The target is the bacterial Activator of Hsp90 ATPase homologue 1/2-like C-terminal domain-containing protein.

Target sequence: MKVELRPDFEVTDESCRAATGKTFAEWFDWIDSGEGGAGRRNVVNAIYDATGRGADVWWPTTIWVEYEAAKGIVKKDGLAEGYNICCTKTISAPVEIVYFALAGTAKEGNEYSDPEGNSGTWLRLRPGKDVRLQWRTAGIENETLMDCALADKGKGKTGVVLNHQRIQTRAEADGLRRAWGQFLDELKSGLED

Starting minibinder sequence: GIITVKELSDIVYEEFGLDYSTRPVYELLKRRHGLNNTDVDDDDVEDVLISVEFAQDFINFYQ

A model of the two together, with the target as the first chain:
């Protein structure tokens, strides 16, 4: 599985001004003035109002997260343990078939590796139910945690819910989200043929 | 556990009084909070499964 270590897009003063009309520094001064109130929810909503209430709260949320980081309050999109991503897919195959495609005959304590240099350790294996893998992305020193749960949706369908947590950078989190998403797309295609 | 995006949407409405229907919550999860779901059937947004751990982090973020 190839993990591209880059964010989905650049978060810069230029992109912020293009999207919202202000740089981060200008927004930070606006927040410090107290005009948007206090706390994450109130300030995010106030920025949302000030930017014309577009389709979602992406930029208002991003501005506040960058503010928290600049003040040393919270990091990693406001999560203390690191980034958390979730990839989901419905596959027209029984849970036992999907489980075997994920874990094969692996046992708890066995090592995982792939051709791209990602590695890990199988921490928990419950056939037809879920797997847990301690993970290391190729070229990254920090260990992360992947959980993949399987839900029998009936009619020969399986809901796959992959959760990956303790990720320490946005570049790795976005890369893992894309890579796991592609992994599940390929798994679906392979099992539904 | 596992919950649906509909269940998360209901929790967010009850706990915070946020007037977001399930579609806006799903789009926010995808665009900002690290959800990937590429199933092509948009009619099933309410039934999209997510982990309870992922949902709890979303809730904690907006508290």
């Amino acid at each position: 599985m190839k993990v591209e270590l880059r964010p989905d897009f650049e978060v810069t003063d230029e992109s912020c001004r293009a999207a919202t009309g202000k740089t981060f520094a200008e927004w930070f001064d606006w927040i410090d003035s107290g005009e948007g109130g206090a706390g994450r929810r109130n300030v995010v909503n106030a920025i949302y109002d000030a930017t014309g209430r577009g389709a979602d709260v992406w930029w208002p949320t991003t501005i506040w997260v960058e503010y928290e980081a600049a003040k040393g309050i919270v990091k990693k999109d406001g999560l203390a343990e690191g980034y958390n991503i979730c990839c989901t897919k419905t596959i027209s195959a029984p849970v036992e078939i999907v489980y075997f495609a994920l874990a094969g005959t692996a046992k708890e304590g066995n090592e995982y590796s792939d051709p791209e240099g990602n590695s890990g350790t199988w921490l928990r294996l419950r056939p037809g139910k879920d797997v847990r893998l301690q993970w290391r992305t190729a070229g990254i020193e920090n260990e992360t945690l992947m959980d993949c749960a399987l839900a029998d949706k009936g009619k020969g369908k399986t809901g796959v819910v992959l959760n990956h947590q303790r990720i320490q950078t946005r570049a790795e989190a976005d890369g893992l989200r894309r890579a796991w998403g592609q992994f599940l797309d390929e798994l679906k295609s392979g099992l539904e043929d | 556990g596992i919950i649906t995006v509909k269940e998360l949407s209901d929790i967010v409405y009850e706990e915070f009084g946020l007037d977001y229907s399930t579609r806006p919550v799903y789009e926010l999860l995808k665009r900002r909070h690290g959800l990937n779901n590429t199933d092509v059937d948009d009619d099933d947004v309410e039934d999209v499964l997510i982990s309870v751990e992922f949902a709890q982090d979303f809730i904690n973020f907006y508290q």

All structures and changes in binding described here are computational predictions, unconfirmed by measurement.

The first mutant combines I2M and Y62W in the binder and is predicted to leave binding about the same. In the first strand, M2 keeps the packing of I2 on the target's A149 and V161 and also reaches A151. In the third helix, Y62 only grazes the target, whereas W62 lies against target R40, R41 and V44. Other contacts come and go, and the larger side chains bring no net benefit, so neither is kept.

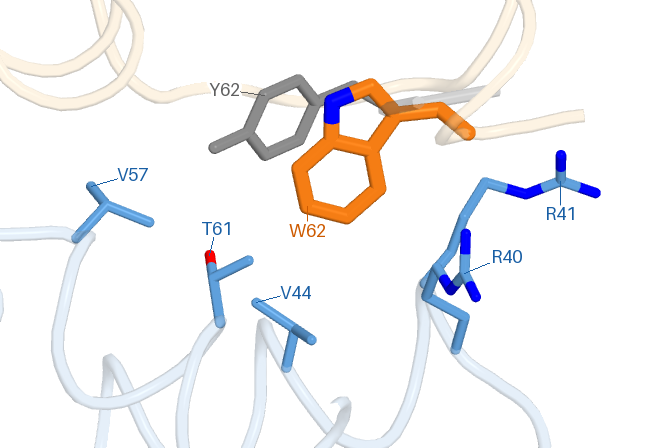
Y62W near target R40, R41 and V44, with the old side chain in gray, the new one in orange and target residues in blue. Throughout, dashed lines are the polar contacts of just the one model drawn; the text goes by what most predictions agree on, which may be fewer bonds.

The replacement D47Q is expected to have little effect on affinity. Neither side chain makes a lasting contact with the target from this binder loop, which probably explains why removing the charge matters so little. D47 stays.

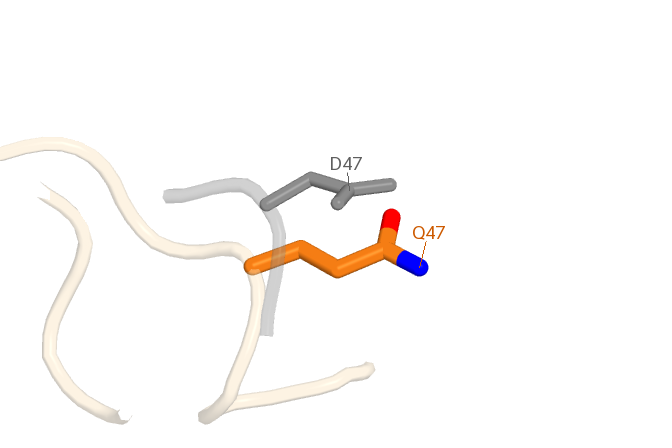
D47Q, with no target residue near enough to be drawn.

Pairing I2L with L49Y is predicted to diminish binding. L2 still touches the target's V161 but loses A149. In the binder's third strand, L49 packs on V161, while the bulkier Y49 only brushes it and target T88. The original aliphatic pair seems to fit this nonpolar patch better, although the loss cannot be assigned to either replacement alone. Both are dropped.

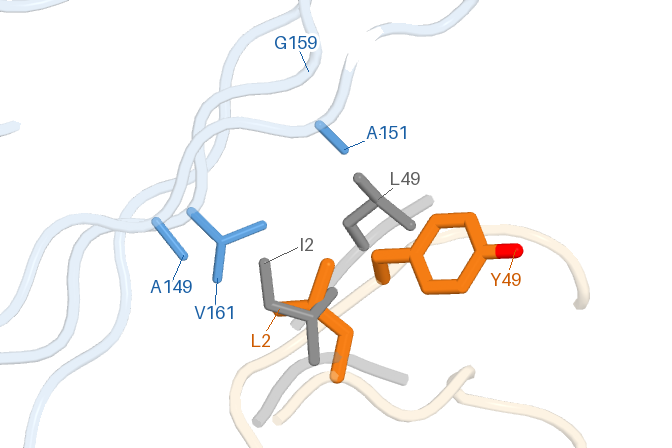
I2L and L49Y beside target A149, A151 and V161.

The calculation is essentially indifferent to Y20P. In the parent sequence, the best design so far, this loop tyrosine sits at the fringe of target N45 and V57, and proline makes no steady contact at all. There is apparently little interaction to lose, and Y20 is retained.

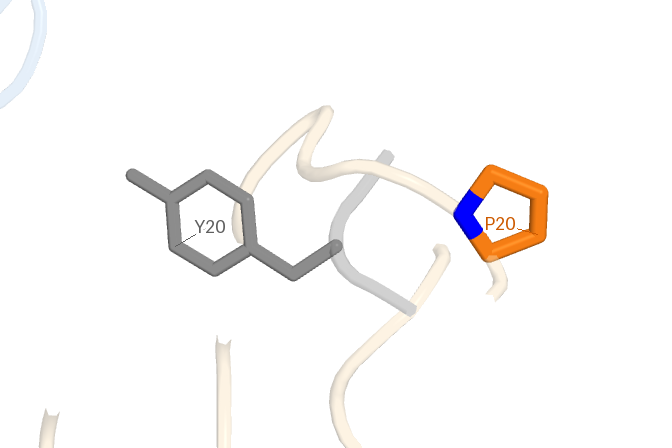
Y20P, with the old binder laid onto the new pose and no target residue close enough to be drawn.

L35E is expected to reduce affinity sharply. L35, in the binder's second strand, packs on the target's C86, and glutamate trades this contact for a hydrogen bond to target T88. A carboxylate is costly to remove from water, and the new bond probably cannot repay both that cost and the lost nonpolar packing. The mutant is discarded.

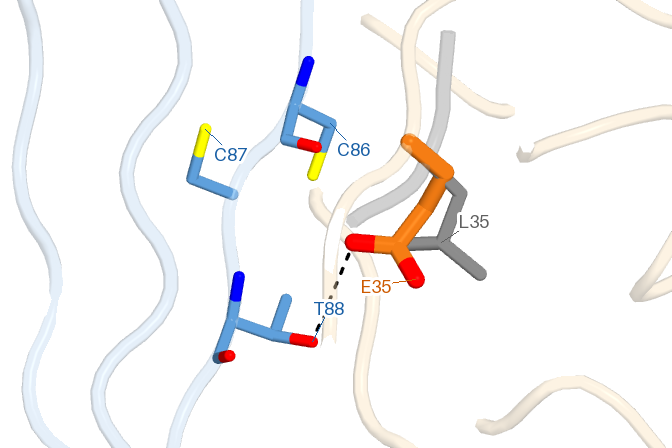
L35E beside target C86, C87 and T88.

With I50N, predicted binding falls steeply. I50 packs on the same target C86 from the binder's third strand. The mutant cannot be placed reliably on the target, so its contacts are unknown. A polar amide may disrupt the hydrophobic cluster around C86 or the binder's own fold. I50 remains.

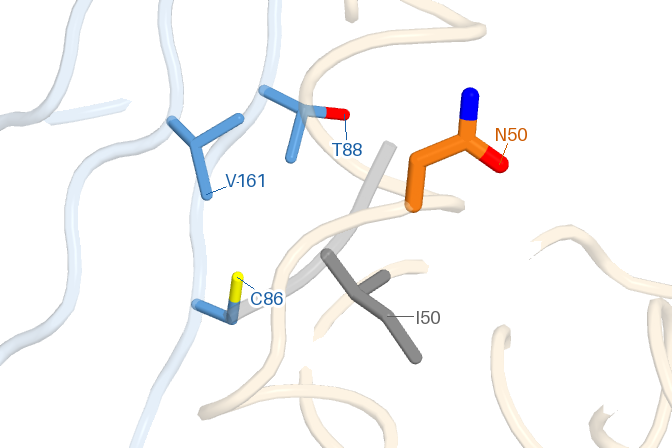
I50N near target C86, T88 and V161, with the mutant laid onto the earlier design's pose.

The replacement L35I is disfavored by the calculation, though less strongly than L35E. Isoleucine preserves the packing on target C86 and makes a backbone hydrogen bond to it, so the contacts do not explain the decline. The two replacements together suggest that both nonpolar character and the shape of leucine matter here, and L35 is kept.

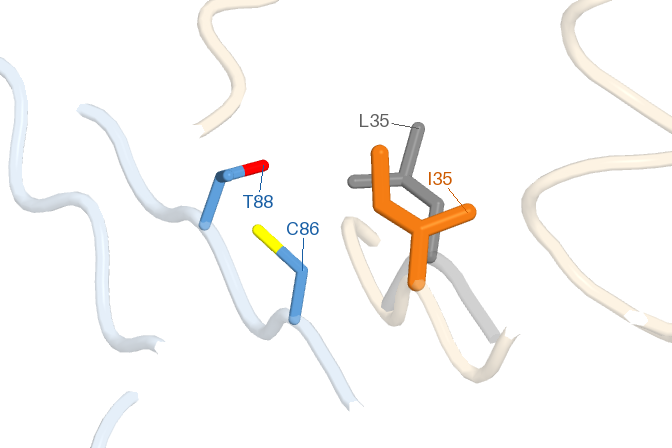
L35I next to target C86 and T88.

P24A, in the binder's second helix, is predicted to boost binding. Proline has no steady contact with the target, and alanine only lightly touches target A55, which seems too little to account for the gain. Alanine restores a backbone NH and suits helices well, so it may let this region settle more comfortably against the target. This mutant becomes the parent sequence.

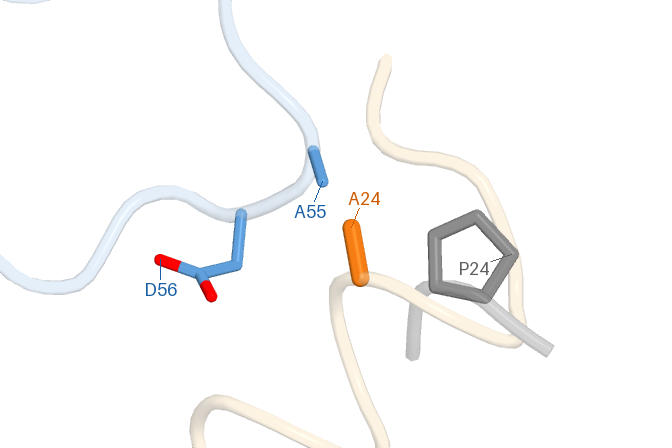
P24A beside target A55 and D56.

Introducing N60P into the third helix is expected to reduce affinity. N60 hardly meets target R40, and P60 makes a backbone hydrogen bond to it. Elsewhere, however, binder I50 loses its packing on target C86, and binder S51 loses its hydrogen bond to target N163. Proline may distort the helix and displace the strand that precedes it. N60 is retained.

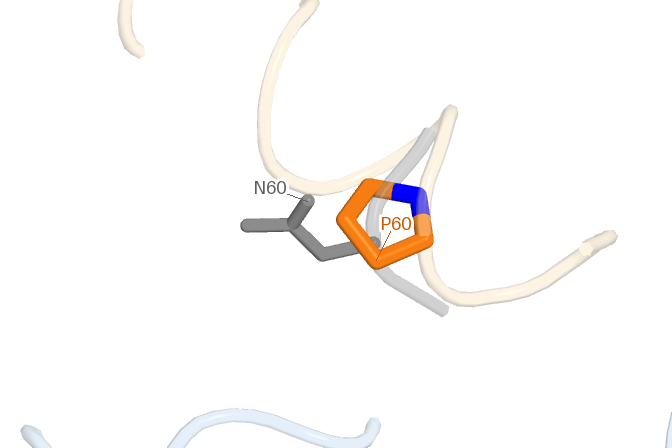
N60P, with no target residue within drawing range.

For F16A, the calculation shows no appreciable change. The phenyl ring in the binder's first helix rests on target R41, whereas A16 makes a backbone hydrogen bond to that residue. The ring therefore appears dispensable, but removing it offers no advantage, and F16 stays.

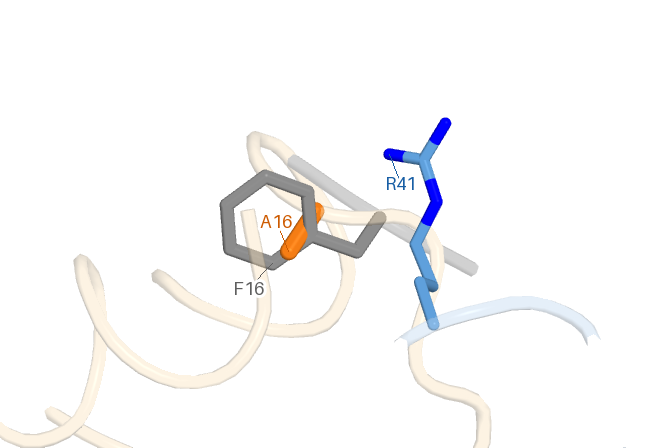
F16A next to target R41.

Y20W is expected to enhance affinity. In the parent sequence, which now carries A24, Y20 hydrogen-bonds to target N45 and packs on target Y48 and V57. Tryptophan keeps these interactions and extends to V44, while neighboring binder L18 comes to rest on N45. The indole offers a broader nonpolar face along with a hydrogen-bond donor, which plausibly suits this helical surface and outweighs a lost salt bridge between binder D19 and target R53. The earlier neutrality of proline, tested when Y20 scarcely engaged the target, did not mean that the position had nothing to offer. W20 is carried forward.

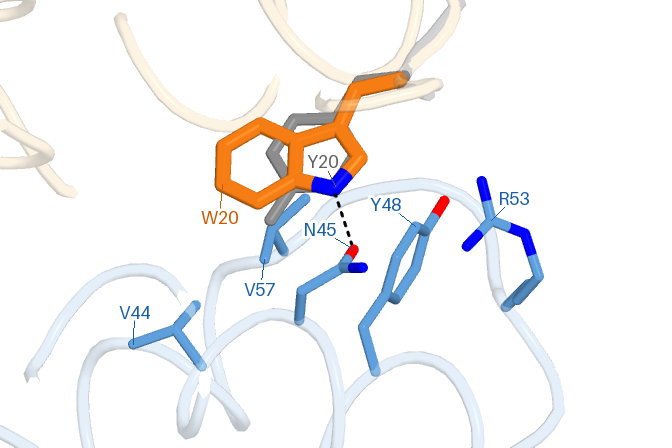
Y20W among target V44, N45, Y48 and V57.

The reversion A24P is predicted to diminish binding. A24 sits lightly against target Y48, A55, D56 and V57, while proline packs on A55 alone. Firmer contact with that residue evidently does not compensate, perhaps because the rigid ring constrains how the helix approaches the target. Alanine is thus preferred with either Y20 or W20, and it stays.

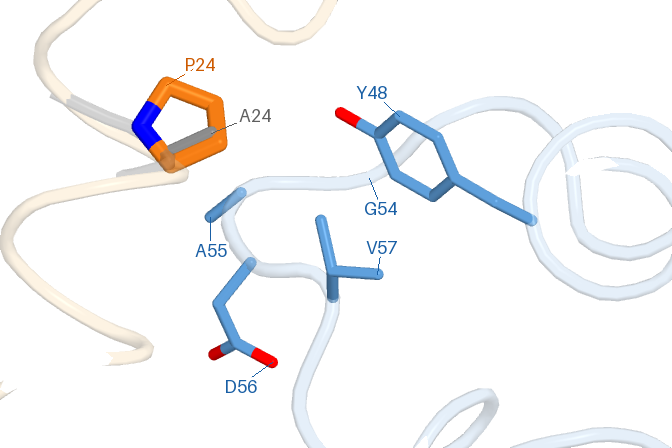
A24P near target Y48, A55, D56 and V57.

The calculation disfavors G34S. G34 lies just before the binder's second strand and forms a backbone hydrogen bond with target C86. Serine keeps the bond and adds packing on target I85, so lost contacts are not the explanation. The site may need a backbone conformation, or a close approach, that is easiest for glycine. G34 is kept.

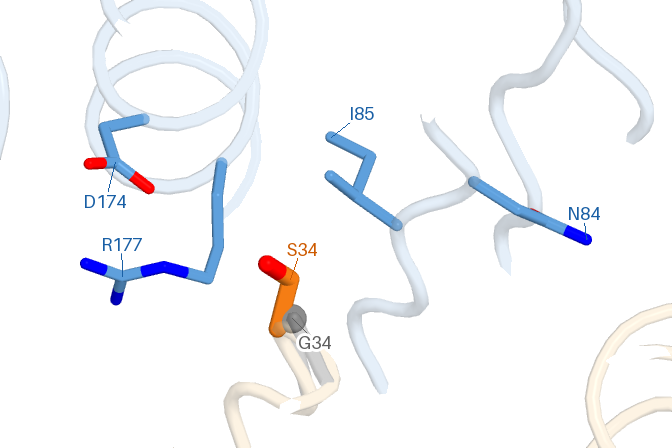
G34S near target N84, I85 and R177.

Together, T38I and F61M are expected to reduce affinity greatly. In a binder loop, T38 hydrogen-bonds to target K89 and D185, but isoleucine can only pack against these charged residues. In the third helix, F61 nestles among target R40, T61, V65, G78 and L79, whereas M61 leaves them all and touches only target D77. Either the lost polar bonds or the vacated aromatic site could be responsible, and neither replacement is adopted.

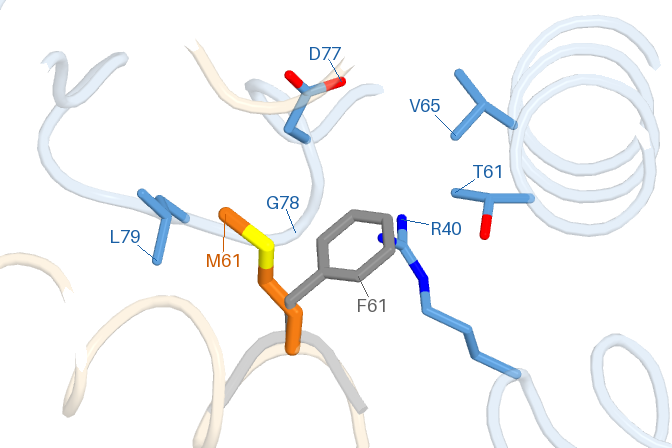
F61M amid target R40, T61, V65, D77 and L79.

F54M, also in the third helix, is predicted to diminish binding. Phenylalanine covers target N84, I85 and C86, while methionine loses N84. Binder R32 also loses its packing on target W58 and V65. A flat, rigid ring probably covers this strand better than a flexible chain does, and F54 remains.

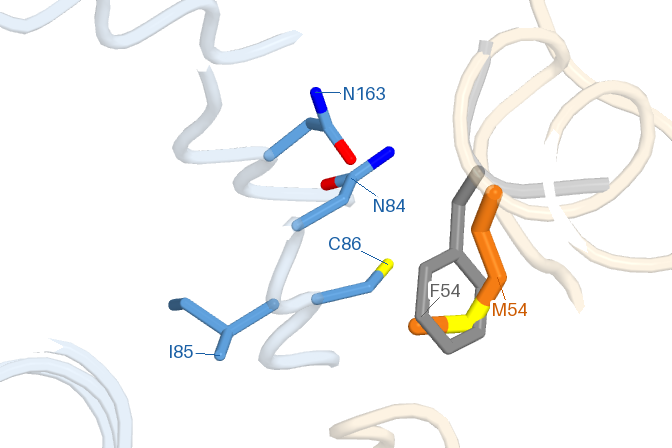
F54M against target N84, I85 and C86.

The double replacement E53D and D57N is favored by the calculation. At the start of the third helix, E53 only skims the target, but the shorter D53 hydrogen-bonds to target Q165, despite lying near the like charge of target D147. N57 retains the hydrogen bond and packing that D57 makes with target N84, now without a negative charge. The gain could come from the new bond, the reduced charge or both, since neither replacement is tested alone. It also occurs even though binder I50 no longer packs on target C86. Both replacements enter the parent sequence.

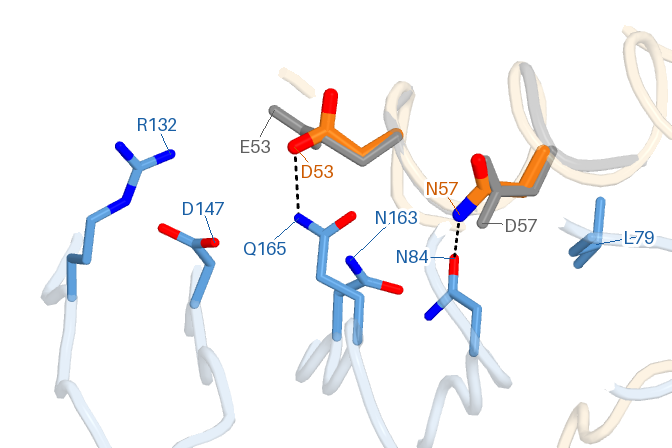
E53D and D57N near target N84, D147, N163 and Q165.

In this new background, F54M is again expected to reduce affinity. As before, methionine keeps target I85 and C86 but gives up N84. Binder R32 again leaves target W58 and V65, and this time also loses its salt bridge with target D77. The repetition suggests that the ring helps seat the neighboring helix as well as its own, and F54 is retained.

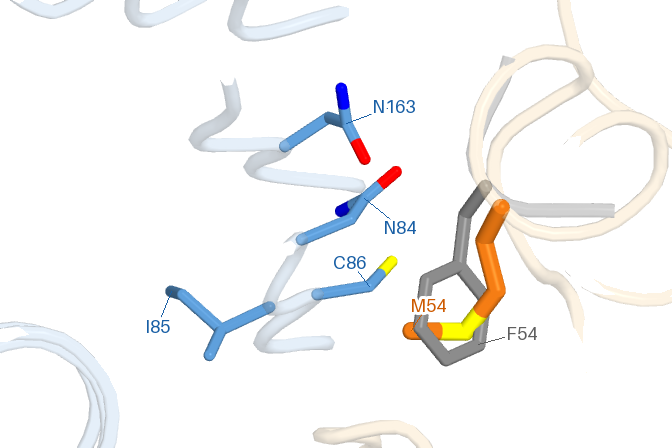
F54M in the updated parent sequence, beside target N84, I85 and C86.

N36E leaves predicted binding much as it was. Both side chains pack on target C87 and R177, and the binder's second strand keeps its backbone hydrogen bonds to target C86 and T88. Glutamate exchanges a hydrogen bond to the R177 backbone for a salt bridge with the same residue, apparently an even trade. N36 stays.

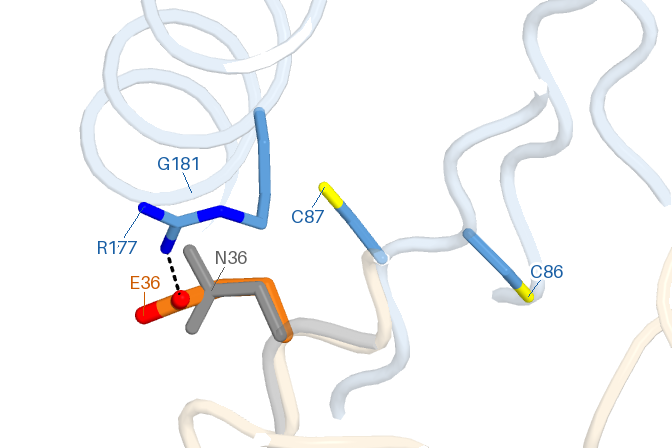
N36E beside target C86, C87 and R177.

The best design carries Y20W, P24A, E53D and D57N. It is predicted to bind far better than the starting design, and its interface is modelled with confidence.

Final sequence: GIITVKELSDIVYEEFGLDWSTRAVYELLKRRHGLNNTDVDDDDVEDVLISVDFAQNFINFYQ

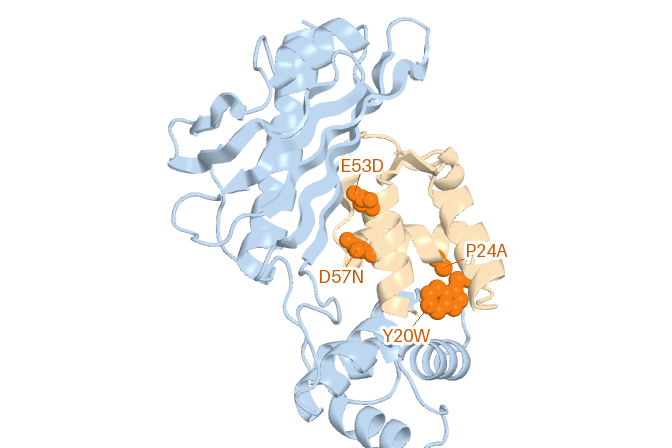
The final complex, with the target in pale blue, the binder in pale orange and the side chains that differ from the start as orange spheres.

The predictions favor a binder that pairs its backbone with the target strand at C86 and T88, using glycine at position 34 and the strand residue at 36, where asparagine and glutamate serve about equally. Around target N84 to C86, they favor leucine at binder position 35 and phenylalanine at 54. Isoleucine at 50 is also worth keeping, although its role may be partly structural.

On the target's helical surface, the preferred residues are tryptophan at binder position 20, against V44, N45, Y48 and V57, and alanine nearby at 24. Binder R31 and R32, which are never varied, form salt bridges with target D56 and D77 and pack on W58. Support for the remaining preferences comes only from paired replacements: aliphatic I2 and L49 against target V161, polar T38 with aromatic F61, and D53 with N57 facing target Q165 and N84.

The calculations argue against charge or early branching at binder position 35, asparagine at 50, serine at 34, methionine at 54 and proline at 24 or 60. An added contact is not by itself a sign of improvement, and the predictions most clearly penalize mutants that disturb the existing nonpolar packing.